Mutating a nanobody against a bacterial response regulatory domain

The target, a bacterial response regulatory domain-containing protein, has the sequence: MPGKILVVDDDPDILDAISMILESQGYTVATARDGIEGLATLKAENPDLMILDLMMPKMDGFAVCKELQDPRWAKYKDIPILILTSVREEASRRRYELETGLELDVDDYVEKPMSPDVLLERVGILIKKRKH

The starting nanobody, numbered sequentially like the target, is: QVQLVESGGGLVQAGGSLRLSCAASGRTDDNVGMGWFRQAPGKEREFVAAINLYLDSTYYADSVKGRFTISRDNAKNTVYLQMNSLKPEDTAVYYCAALSKISWFFSESDVAYWGQGTQVTVSS

All structures and binding effects described here are computed, not measured.

The first step introduces L55F/Y59T/S103D, and predicted binding is essentially unchanged. In CDR2, L55 rests against target M59 and E67. The larger F55 trades M59 for I36, L39 and W73, keeping the backbone hydrogen bond to target R72, while T59 gains a hydrogen bond to target K66. However, D103 puts a negative charge beside target D60, and the binder's V32, S57 and K101 each lose an interaction. Gains and losses may cancel, and the starting design remains the parent.

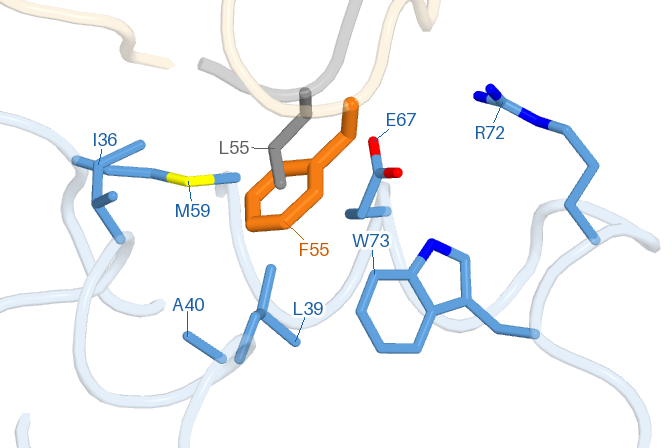
L55F near target I36, L39, M59, E67, R72 and W73, with the old side chain gray, the new one orange and target residues blue. Only one of the repeated predictions is pictured each time, with dashes for its possible hydrogen bonds; the text follows the consensus of the predictions, so the two can differ.

With S100G/I102T, the predicted effect is strongly negative. The parent's S100 only grazes target K58, but I102 in CDR3 lies against target M59 and forms backbone-to-backbone hydrogen bonds with K58 and D60. The variant cannot be placed reliably. Smaller, polar threonine may cover the methionine poorly, and glycine may loosen the loop.

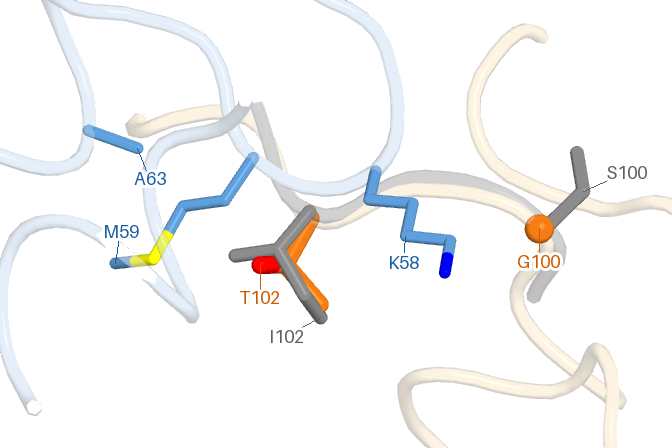
I102T and S100G beside target K58, M59 and A63.

L55I/Y59R/K101D is predicted to bind much worse. No dependable model of the complex emerges, so only the parent's contacts offer clues. K101 lies along target K58 and D60, where aspartate could be repelled by D60. Isoleucine, branching near the backbone, might also disturb the fit of binder position 55.

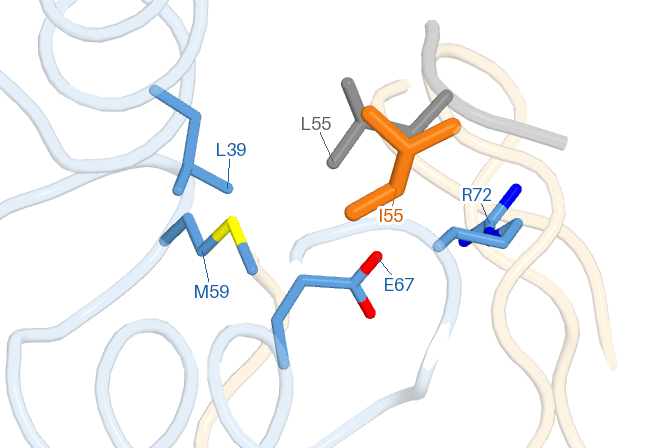
L55I among target L39, M59, E67 and R72.

Next comes Y54I/K101P/W104F, and the modelled interface deteriorates sharply. In the parent, Y54 touches target I36, and W104 spreads across target F62, K66, Y96, E99 and T100. Both side chains shrink, while proline constrains the backbone just before the hydrogen-bonded I102. Any of these could explain why the variant finds no clear position.

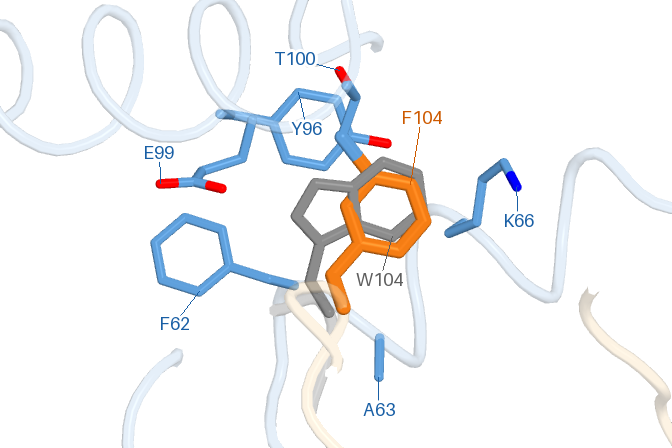
W104F facing target F62, A63, K66, Y96, E99 and T100.

K101R/I102L/F105L is expected to hurt considerably. The mutations preserve charge or hydrophobicity, yet the binding geometry becomes uncertain. Shape may therefore matter: leucine branches differently from I102 and lacks the ring that F105 lays against target R95 and E99.

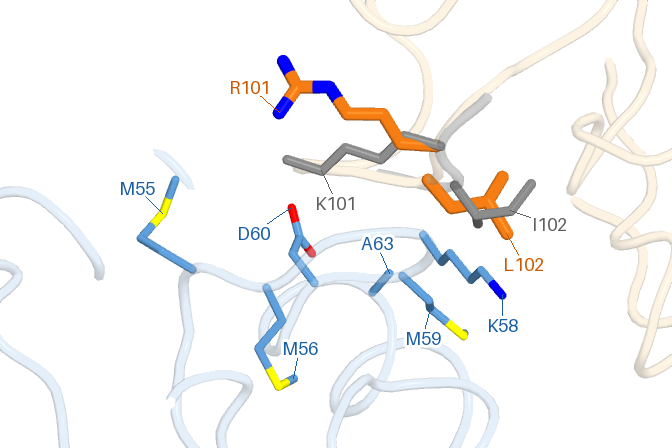
I102L and K101R near target M56, K58, M59, D60 and A63.

For S100E/S103K, predicted binding is weaker. The new charges look complementary, but like the serines they replace, E100 only brushes target K58 and K103 only brushes target D60 and A63. Binder W104 gains contact with D60, while S57 loses its hydrogen bond to target R72, which may contribute to the decline.

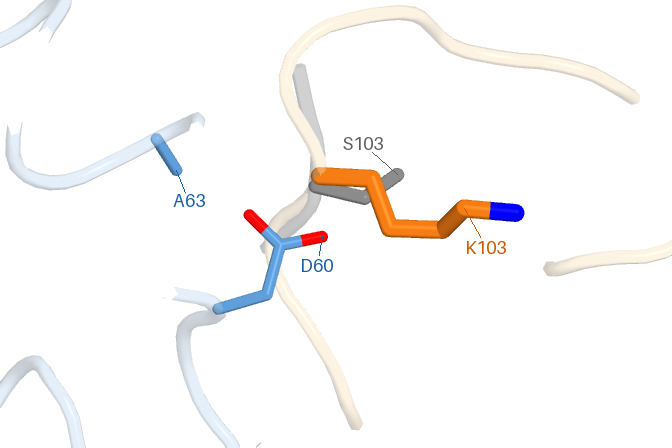
S103K beside target D60 and A63.

The pair Y54I/I102K has a large negative predicted effect. It removes the ring next to target I36 and introduces a charge where I102 meets target M59. The resulting placement is unreliable, but lysine is plausibly a poor partner for that nonpolar side chain.

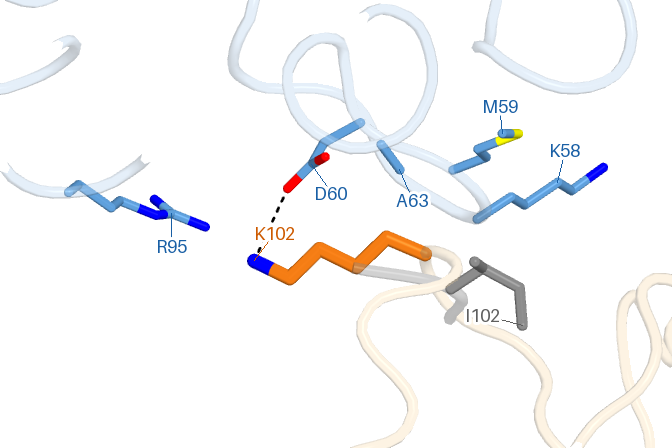
I102K near target K58, M59, D60, A63 and R95.

K101Q/F105L is predicted to bind worse. Glutamine removes the positive charge near target D60, and leucine again replaces the ring against target R95 and E99. Without a trustworthy model of the complex, the two effects cannot be separated.

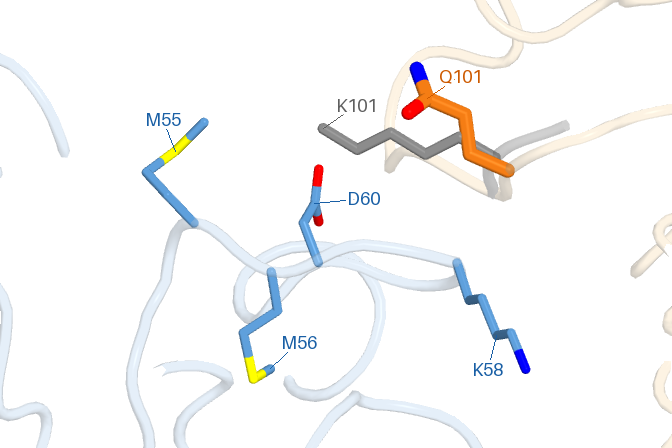
K101Q near target M55, M56, K58 and D60.

With S57R/I102F/W104I, the modelled interface deteriorates. The parent's small S57 hydrogen-bonds to target E67 and R72, and arginine could crowd this site or repel R72. The CDR3 residues facing target M59 and F62 also change shape. These explanations are tentative, since the variant has no settled position.

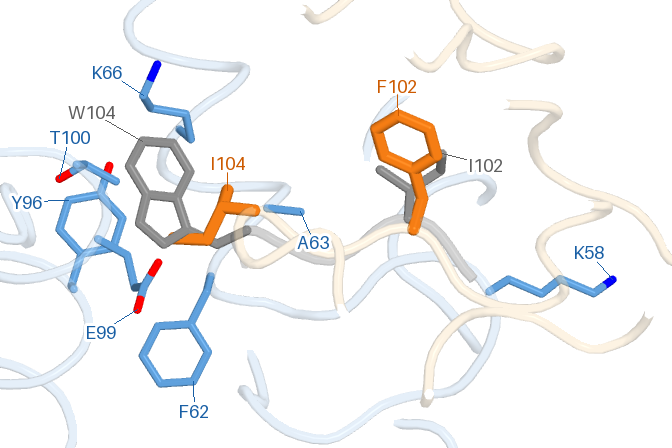
W104I and I102F near target K58, F62, A63, K66, Y96, E99 and T100.

The step to S100E/K101L/W104L is expected to help greatly. E100 remains at the fringe of target K58. L101 keeps contact with K58 but exchanges D60 for M59, offering a nonpolar surface where lysine held like charge near K58. L104 retains target F62, K66, Y96 and T100 and engages A63 in place of E99, perhaps settling closer to the helix than tryptophan can. Credit belongs to the combination, which becomes the parent.

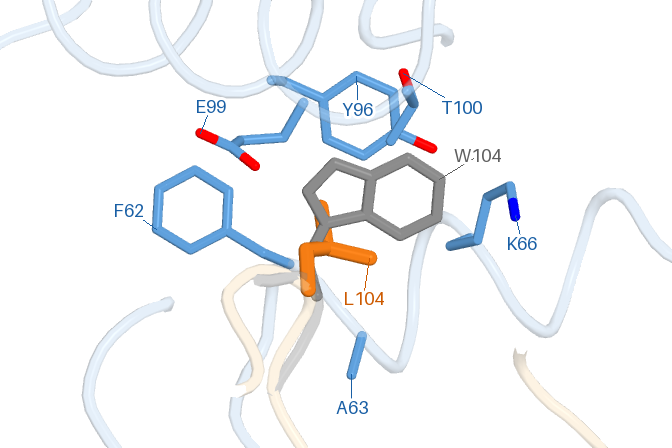
W104L among target F62, A63, K66, Y96, E99 and T100.

Adding S103K/F105Y makes predicted binding stronger. K103 still makes only glancing contact with target D60 and A63. In this parent, F105 touches target F62, R95 and E99, whereas Y105 keeps only E99, and L101 now reaches target P57. The contacts do not clearly explain the gain. Both mutations are carried forward, including the S103K that fared worse with a different partner and parent.

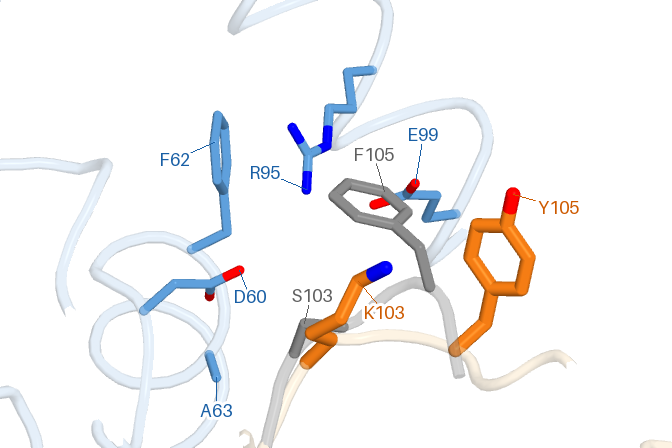
F105Y and S103K near target D60, F62, A63, R95 and E99.

N52G/L104F/Y105G has a strongly negative predicted effect. Glycines remove N52's light touch on target M59 and Y105's contact with target E99, while a rigid ring replaces the leucine beside target F62 and A63. The variant is not placed convincingly, and added flexibility, lost packing or crowding could each contribute.

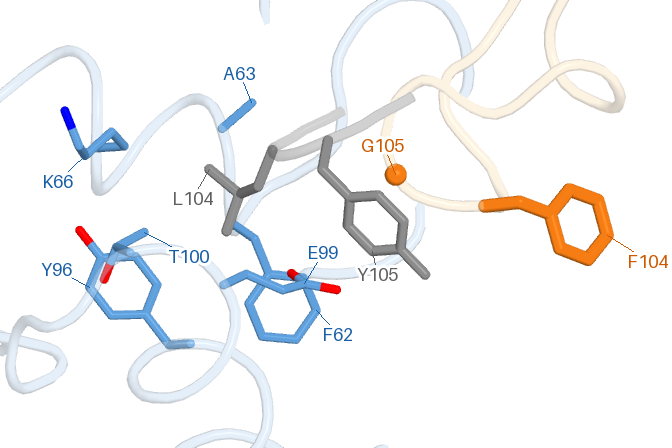
L104F and Y105G, laid onto the parent's pose, near target F62, A63, K66, Y96, E99 and T100.

With N31T/L104N/F106P, the modelled interface improves. N104 gives up leucine's packing on target F62 and Y96 but hydrogen-bonds to the F62 backbone, while still touching A63, K66, E99 and T100. A compact amide may suit this partly polar site. Binder positions 31 and 106 make no lasting target contact before or after, though proline could help by stiffening CDR3. Despite K103 now approaching the like charge of target R95, this variant becomes the parent.

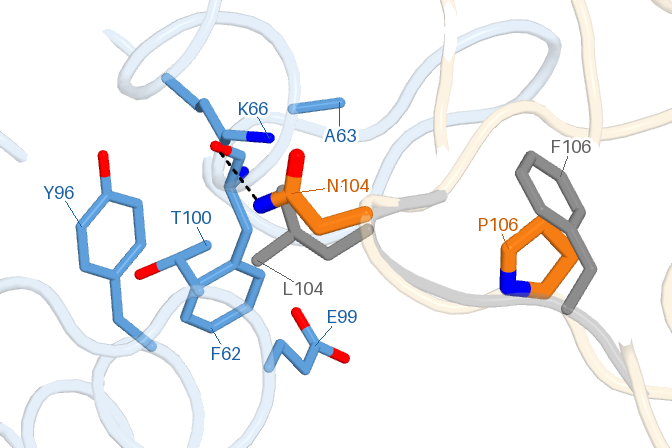
L104N and F106P, with target F62, A63, K66, Y96, E99 and T100.

L101W/I102F is predicted to bind far worse. The parent's L101 and I102 lie along the target loop from P57 to D60. Bulky aromatic rings could prevent the close approach that I102's backbone hydrogen bonds require, although the variant's position is too uncertain to confirm this.

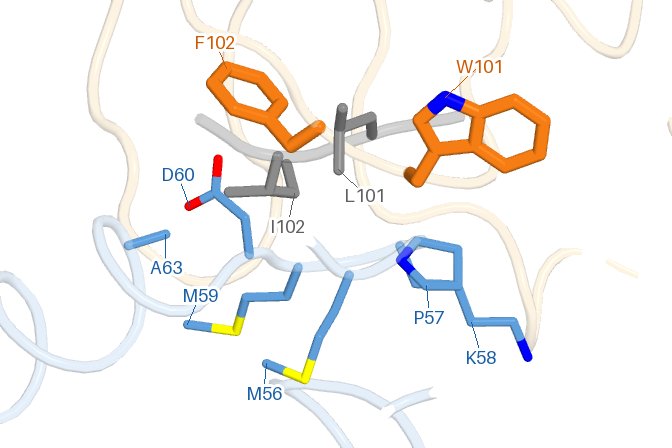
L101W and I102F along target P57, K58, M59 and D60.

For E100T/N104F, predicted binding is much weaker. F104 restores packing on target F62 and Y96, and K103 moves away from target R95, but the hydrogen bond to the F62 backbone disappears. T100 in the binder skims target K58 as glutamate did, without the opposite charge. Either loss could matter, and broader packing does not compensate.

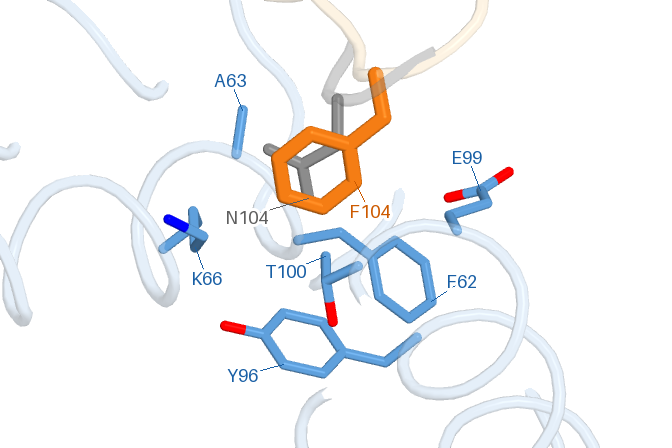
N104F among target F62, A63, K66, Y96, E99 and T100.

The best design overall carries N31T/S100E/K101L/S103K/W104N/F105Y/F106P. It has a confidently modelled interface and is predicted to bind far better than the start. Its sequence is: QVQLVESGGGLVQAGGSLRLSCAASGRTDDTVGMGWFRQAPGKEREFVAAINLYLDSTYYADSVKGRFTISRDNAKNTVYLQMNSLKPEDTAVYYCAALELIKNYPSESDVAYWGQGTQVTVSS

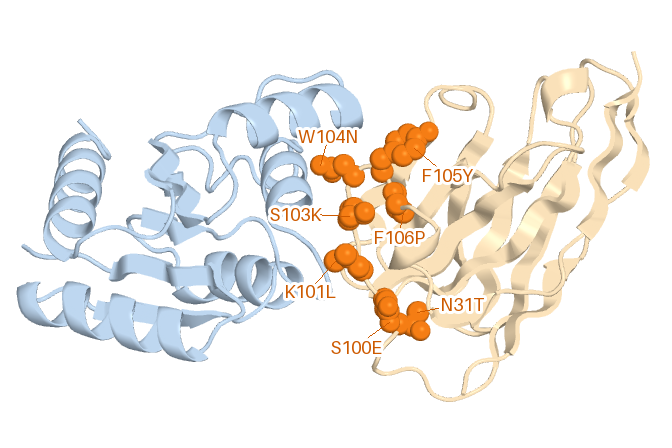
The final complex, with the target pale blue, the binder pale orange and side chains that differ from the start as orange spheres.

The predictions favor a binder whose CDR3 follows the target's P57–D60 loop, with a medium-sized nonpolar leucine at 101 and isoleucine at 102 supporting the backbone pairing. At 104 they favor leucine or, in the best combination, an asparagine that reaches the target F62 backbone. An aromatic residue at 105 covers target E99, while E100, K103 and P106 accompany the gains without a clear individual role. Elsewhere, binder V32 and Y54 cover target I36, a hydrophobic residue at 55 meets E67, and the small, polar S57 hydrogen-bonds to E67 and R72.

The predictions disfavor replacing I102, putting phenylalanine at 104, removing the ring at 105, and placing aspartate, proline or tryptophan at 101. Because no mutation is tested alone, each of these preferences is an inference from combinations.